The target is a bacterial MSMEG_0570 family protein, or possibly one domain of it: MPDVLFDVRWPDGSTQSFYSPSLIVKDYFEAGAQYSLDDFLARTRECMTIADERVRAKYGIGCSESAMTLAGVEYGVRRFTARADAGEPDPGAGKVTVERFRSWGAPPA

The starting binder is a nanobody: QLQLVESGGGLVQAGGSMRLSCAASRNTYGYIVGWHRQAPGKQRELVAKIFFFRTTYADSVKGRFTISRDNTKNTVYLQMNSLKVEDTAVYYCAAFSILGGIEYWGQGTQVTVSS

Modelled complex:
Amino acid sequence: MPDVLFDVRWPDGSTQSFYSPSLIVKDYFEAGAQYSLDDFLARTRECMTIADERVRAKYGIGCSESAMTLAGVEYGVRRFTARADAGEPDPGAGKVTVERFRSWGAPPA
Amino acid sequence: QLQLVESGGGLVQAGGSMRLSCAASRNTYGYIVGWHRQAPGKQRELVAKIFFFRTTYADSVKGRFTISRDNTKNTVYLQMNSLKVEDTAVYYCAAFSILGGIEYWGQGTQVTVSS
């Protein structure tokens, strides 16, 4: 089953790469698009649930990768949500950019 | 922060066997660890990866190569059997922190398979 990384840019301009054990993530995000923190989290939950189901169907066991990816996204979203709730300025207007999809091993752009 | 050091490469005759080692400077719990290779003039490709107990192999090496992990030594191995000339490449150990979103790469070890 093919997998993919998706590179994101957080509202403060910092970057992070997330792992999907399934290409389903390409059905939920468009490269170059921006998403609110809540929308980014909701889409990630949904596609990681499907990714886990696909891995389980192929291998007969659950997928820790999907759960760990979701945890990483949850942590990031919570960090920026807490900053907004505290009244800090948000130069990215609370948006997350999904910059690209790439194979593990390909250099980041 | 995380350092990966490959060893075990060298010259081997076709049909032979070789084991590569990837020593990590610390525990790789929660990391995907894998072997990639790059032949001259080609793009780097995933050969094998391991996450907890699940392993994945490129079609070109299935049945010939085995990835394994020794958590007590922080080391991941690639056992390569029935080697072919087309397996000639620089082999890189890599780790991806899923929670941190960071890739780590070793410097590579040369494997040369002579006919």

The site spans the target's strands (Leu5, Gln16, Ser17, Tyr19, Arg102), a helical patch including Tyr59, Glu65 and Met68, and loop residues such as Asp3 and Trp104. The binder's CDR2 meets the helical patch, CDR3 reaches from there across the strands, and all three CDRs join framework residues around target Trp104. Numbering runs sequentially along each chain, without an antibody scheme. All structures and binding outcomes here are computed, and none is measured in the laboratory. Each mutant is made from the current lead, initially the starting design, and compared with it.

## F52Y in CDR2

After F52Y, the binder is predicted to bind about as before. Binder Phe52 rests against target Ser64, whereas the tyrosine only grazes target Ser64 and Met68. Its added hydroxyl appears to find no useful partner, and the swap is not kept.

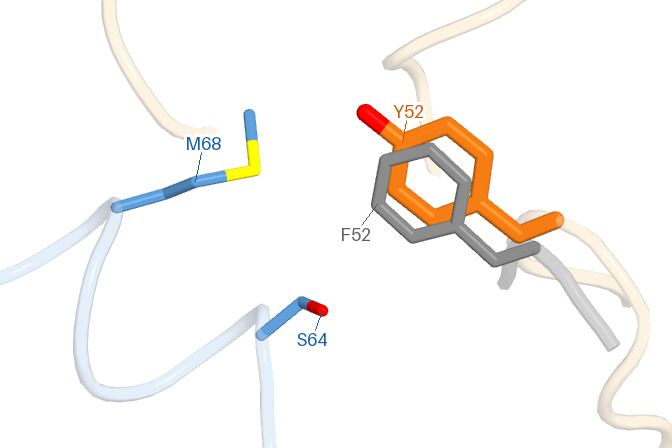
F52Y near target Ser64 and Met68, with the old side chain in gray, the new one in orange and target residues in blue. These views use one predicted model apiece and draw its polar contacts as dashes; only those that persist from model to model count as bonds in the text.

## V33M in CDR1

With V33M, the modelled binder holds on to the target about as tightly as the current lead does. Both side chains lie at the fringe of target Trp104, so methionine's extra length adds little. Binder His36 gains a hydrogen bond to that tryptophan's backbone without evident benefit, and Val33 stays.

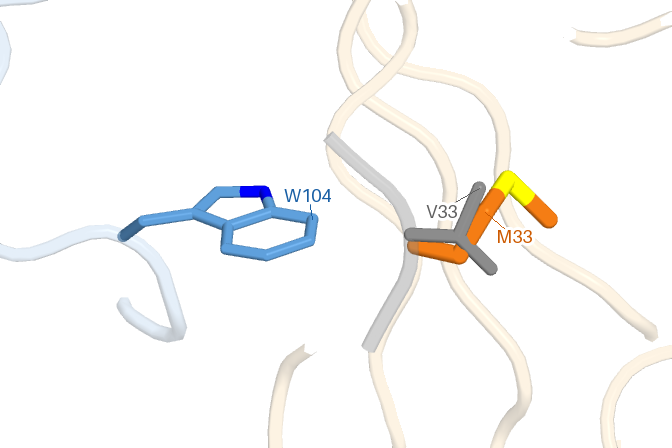
V33M beside target Trp104.

## F51V in CDR2

If F51V is made, the binder is expected to bind the target far better. Binder Phe51 lies against target Ser64, Glu65 and Met68, while the smaller valine meets Tyr19 and Glu65. Binder Phe53 now reaches target Tyr59, and binder Arg54 hydrogen-bonds to target Tyr19, suggesting that the bulky ring keeps CDR2 from settling.

Some contacts go: binder Arg44 and Leu99 lose hydrogen bonds to target Gly105 and Gln16, respectively, and binder Ile98 leaves target Thr69. This mutant becomes the current lead.

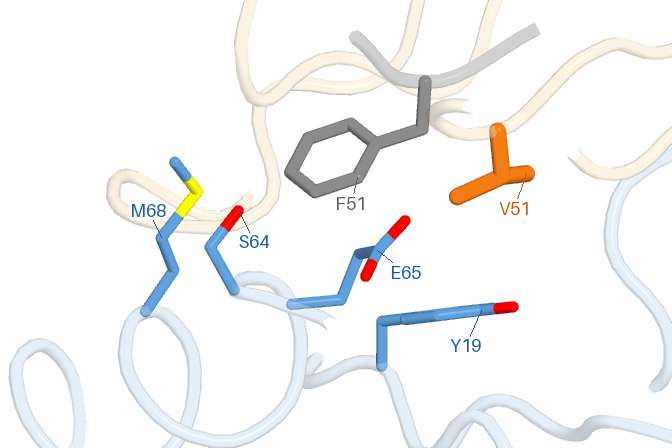
F51V among target Tyr19, Ser64, Glu65 and Met68.

## F96S in CDR3

After F96S, predicted binding is about the same. The ring of binder Phe96 covers target Leu5, Ser17 and Trp104, whereas serine hydrogen-bonds to Trp104. The backbones of binder Ile98, Leu99 and Gly100 also gain hydrogen bonds to target Tyr19, Gln16 and Ser17, though Leu99 leaves target Ala71. The new bonds may offset the lost packing. The swap is not kept.

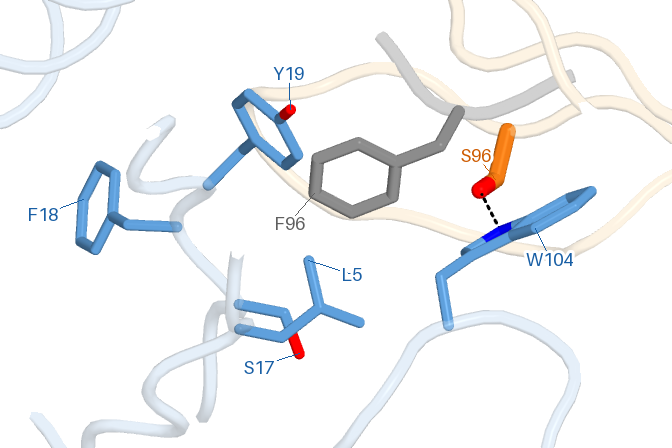
F96S with target Leu5, Ser17, Phe18, Tyr19 and Trp104.

## F96L in CDR3

With F96L, the binder is computed to hold on about as tightly as the current lead. Leucine keeps the contact with target Trp104 but exchanges target Leu5 and Ser17 for Tyr19. Small shifts elsewhere seem to cancel: binder Gly101, for example, gains a backbone hydrogen bond with target Ser17, while binder Phe53 leaves target Tyr59. Phe96 stays.

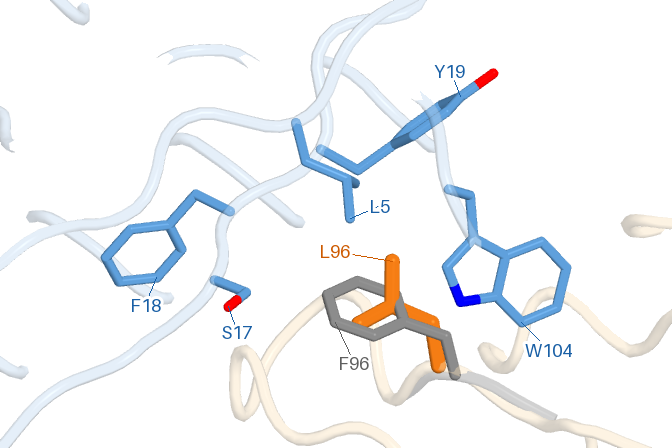
F96L with target Leu5, Ser17, Phe18, Tyr19 and Trp104.

## K49R in CDR2

If K49R is made, the binder is predicted to bind worse. Like binder Lys49, arginine forms a salt bridge with target Asp3 and lies against target Trp104, so the contacts do not explain the drop. Its broader charged head may fit less comfortably, and the lysine is retained.

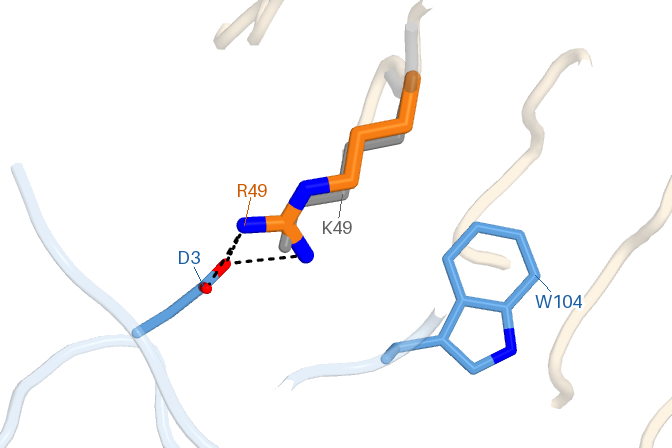
K49R beside target Asp3 and Trp104.

## E103I in CDR3

After E103I, the modelled binder binds far more loosely. Binder Glu103 both hydrogen-bonds to target Trp104 and rests against it. Isoleucine has no side-chain oxygen to accept that bond and meets target Leu5 instead. Binder Leu46 and Lys49 also lose their packing against the tryptophan. New CDR3 contacts with target Ser17, Phe18 and Tyr19 apparently cannot compensate, and the swap is dropped.

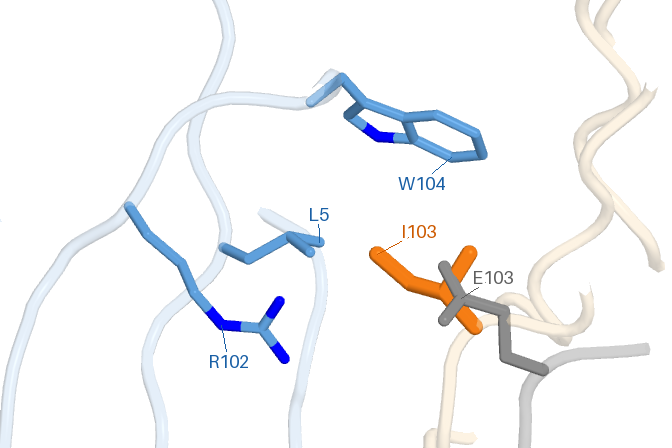
E103I with target Leu5, Arg102 and Trp104.

## R54Y in CDR2

With R54Y, the binder is expected to hold on more loosely than the current lead. Binder Arg54 forms a salt bridge with target Glu65, hydrogen-bonds to target Tyr19 and leans on target Tyr59. Tyrosine preserves only the Tyr59 contact. Losing the polar interactions probably accounts for the cost, and Arg54 stays.

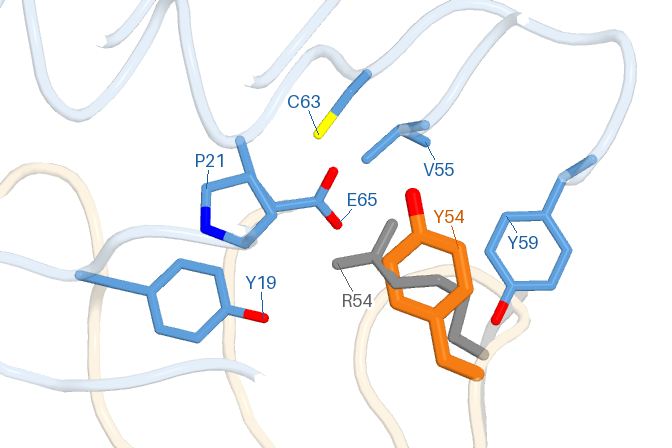
R54Y among target Tyr19, Pro21, Val55, Tyr59, Cys63 and Glu65.

## K49S in CDR2

If K49S is made, computed binding is far worse. Short, uncharged serine loses the lysine's salt bridge to target Asp3 and scarcely reaches target Trp104. Among other shifts, binder Val51 leaves target Tyr19. Read alongside K49R, this suggests that the position needs both positive charge and lysine's long, slim shape. Lys49 stays.

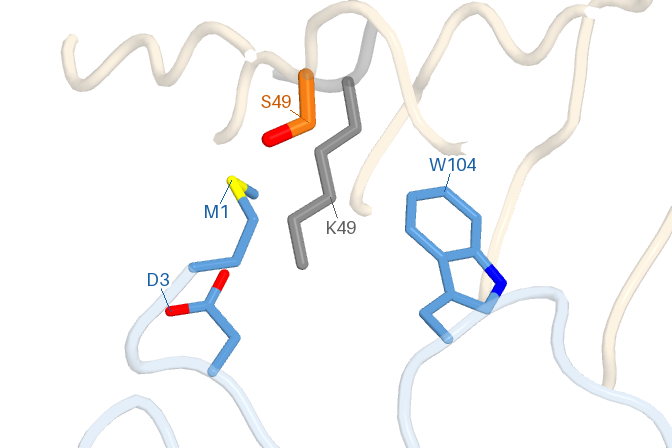
K49S with target Met1, Asp3 and Trp104.

## F52S in CDR2

After F52S, the binder is predicted to bind tighter. In the current lead, binder Phe52 presses against target Glu65, which serine only brushes. No new contact explains the gain. Since tyrosine made no clear difference in the starting design, shedding the ring may be what helps, leaving a small polar group beside a charged neighbor. The current lead is now F51V/F52S.

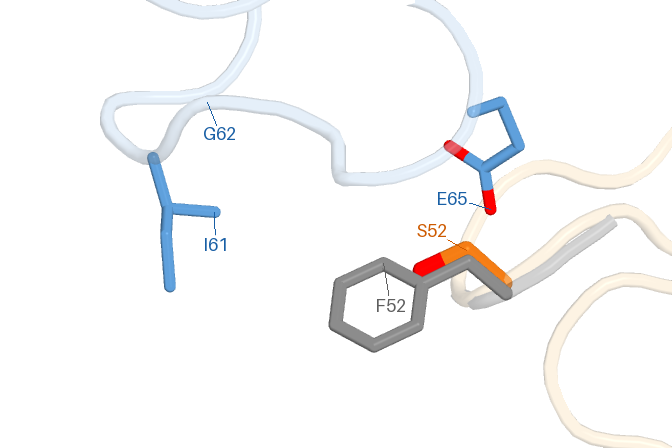
F52S near target Ile61, Gly62 and Glu65.

## E103L in CDR3

With E103L, the modelled binder holds on far more loosely than the current lead. Leucine hardly reaches target Trp104, giving up both the hydrogen bond and the packing of binder Glu103. As with isoleucine, a nonpolar chain of similar size seems a poor substitute for a hydrogen-bond acceptor. The swap is dropped.

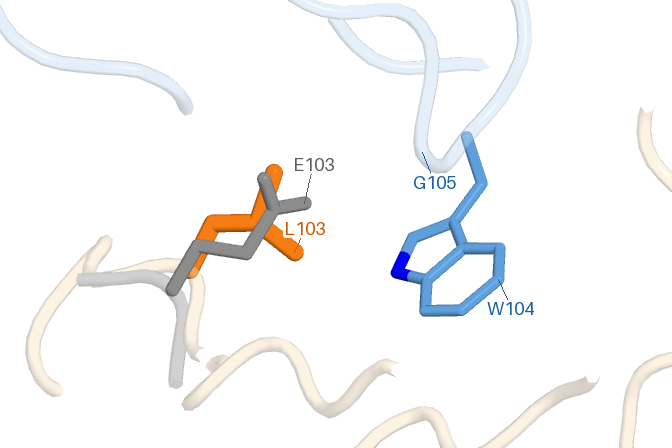
E103L beside target Trp104 and Gly105.

## F96Y in CDR3

If F96Y is made, the binder is expected to bind worse. Tyrosine keeps the ring's contacts with target Leu5 and Trp104 but loses Ser17, and binder Leu99 leaves target Ala71. Because the smaller serine and leucine are tolerated in the previous lead, the position may lack room for anything larger than phenylalanine. Phe96 stays.

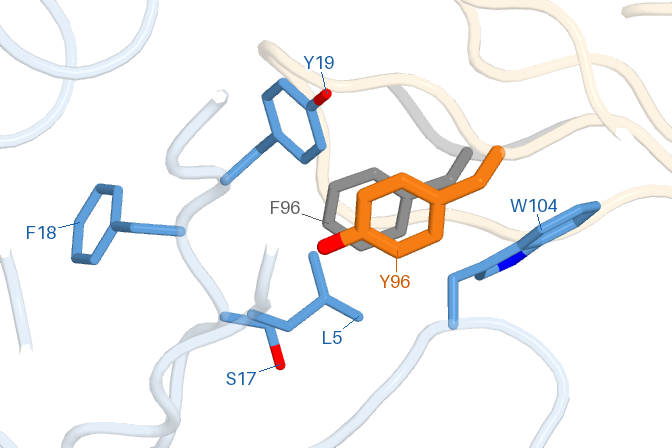
F96Y with target Leu5, Ser17, Phe18, Tyr19 and Trp104.

## A95V in CDR3

After A95V, predicted binding is looser. Alanine and valine both make only glancing contact with target Trp104, and binder Gln43 even gains a contact with target Pro107, so the interface offers no clear reason. The branched side chain may crowd the base of CDR3. Ala95 is retained.

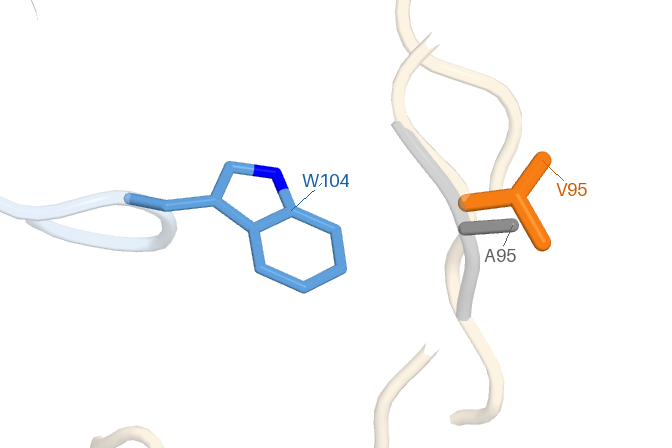
A95V near target Trp104.

## F53L in CDR2

With F53L, the binder is computed to hold on about as tightly as the current lead. Binder Phe53 sits against target Tyr59 and Ile61, while leucine merely skims Ile61. The ring's packing therefore seems to contribute little, a reminder that a visible contact need not be an important one. The current lead is unchanged.

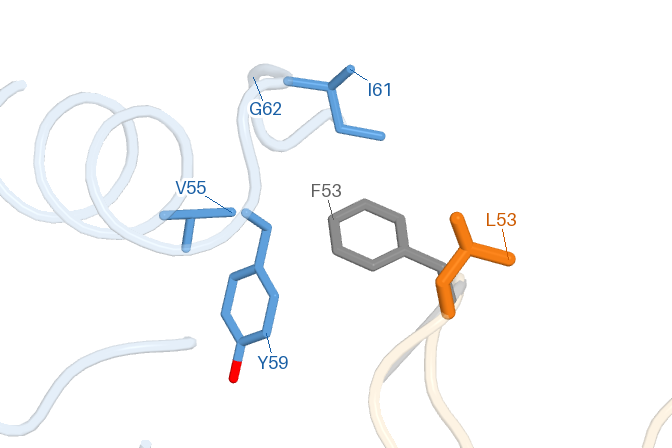
F53L with target Val55, Tyr59, Ile61 and Gly62.

## E103F in CDR3

If E103F is made, the binder is predicted to bind worse. Phenylalanine lies against target Leu5 and Trp104 but cannot make glutamate's hydrogen bond, and binder Ala94 loses its contact with the tryptophan. The ring's own packing on target Trp104 may explain why the penalty is milder than with isoleucine or leucine. Glu103 stays.

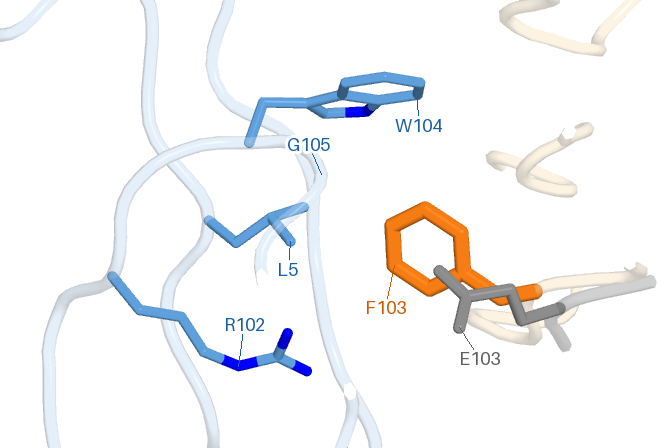
E103F with target Leu5, Arg102, Trp104 and Gly105.

## I98L in CDR3

After I98L, the modelled binder binds more loosely. Both isomers touch target Tyr19, Glu65 and Met68, so a change of partners is not the explanation. Isoleucine branches closer to the backbone and may better fit this space between strand and helix. Binder Ile98 is retained.

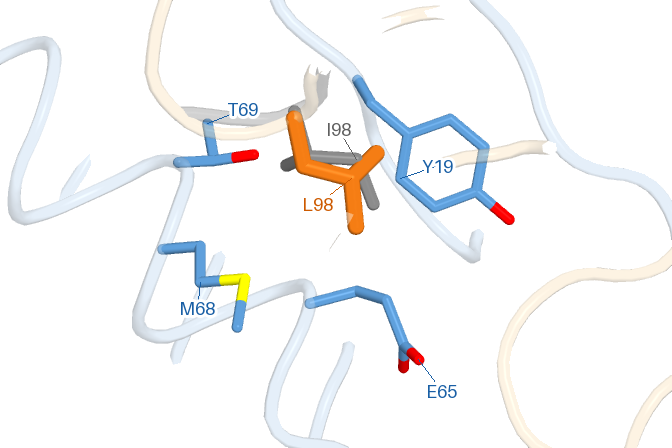
I98L among target Tyr19, Glu65, Met68 and Thr69.

## G100T in CDR3

With G100T, the binder is expected to hold on more tightly than the current lead. Binder Gly100 only grazes target Gln16, whereas threonine forms a backbone hydrogen bond to it. Threonine allows fewer backbone conformations than glycine, so it may steady the loop in a shape suited to that bond. The swap is carried forward.

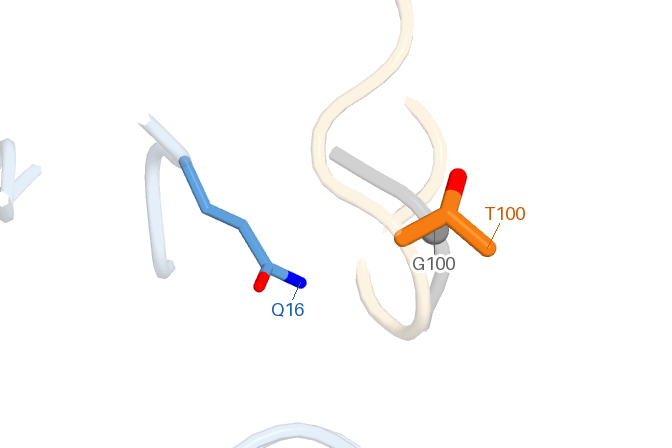
G100T beside target Gln16.

## The resulting design and the target's preferences

The best design of the series is F51V/F52S/G100T, with a confidently modelled interface and far better predicted binding than the start: QLQLVESGGGLVQAGGSMRLSCAASRNTYGYIVGWHRQAPGKQRELVAKIVSFRTTYADSVKGRFTISRDNTKNTVYLQMNSLKVEDTAVYYCAAFSILTGIEYWGQGTQVTVSS

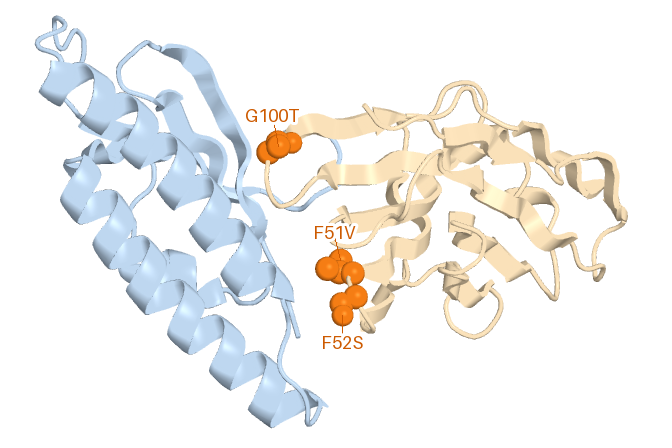
The whole final complex, with the target in pale blue, the binder in pale orange and the side chains changed by F51V/F52S/G100T as orange spheres.

The predictions favor a binder that encloses target Trp104 with both packing and polar contacts. Binder Ile32, His36, Leu46, Ala94 and Phe96 line that pocket, while Glu103 hydrogen-bonds to the tryptophan and Lys49 lies against it and pairs with target Asp3. The largest predicted losses come from aliphatic residues at binder position 103 and serine at 49, and even arginine falls short of that lysine.

At the helical patch, the predictions favor smaller side chains at binder positions 51 and 52, namely valine and serine, with Arg54 supplying a positive charge opposite target Glu65. Binder position 53 accepts either phenylalanine or leucine. In CDR3, they favor alanine at 95, isoleucine at 98 and threonine at 100, while position 96 tolerates phenylalanine, leucine or serine. The swaps to avoid are those that remove the charged side chains at binder positions 49, 54 and 103, add bulk at 95 or 96, or move the branch point at 98.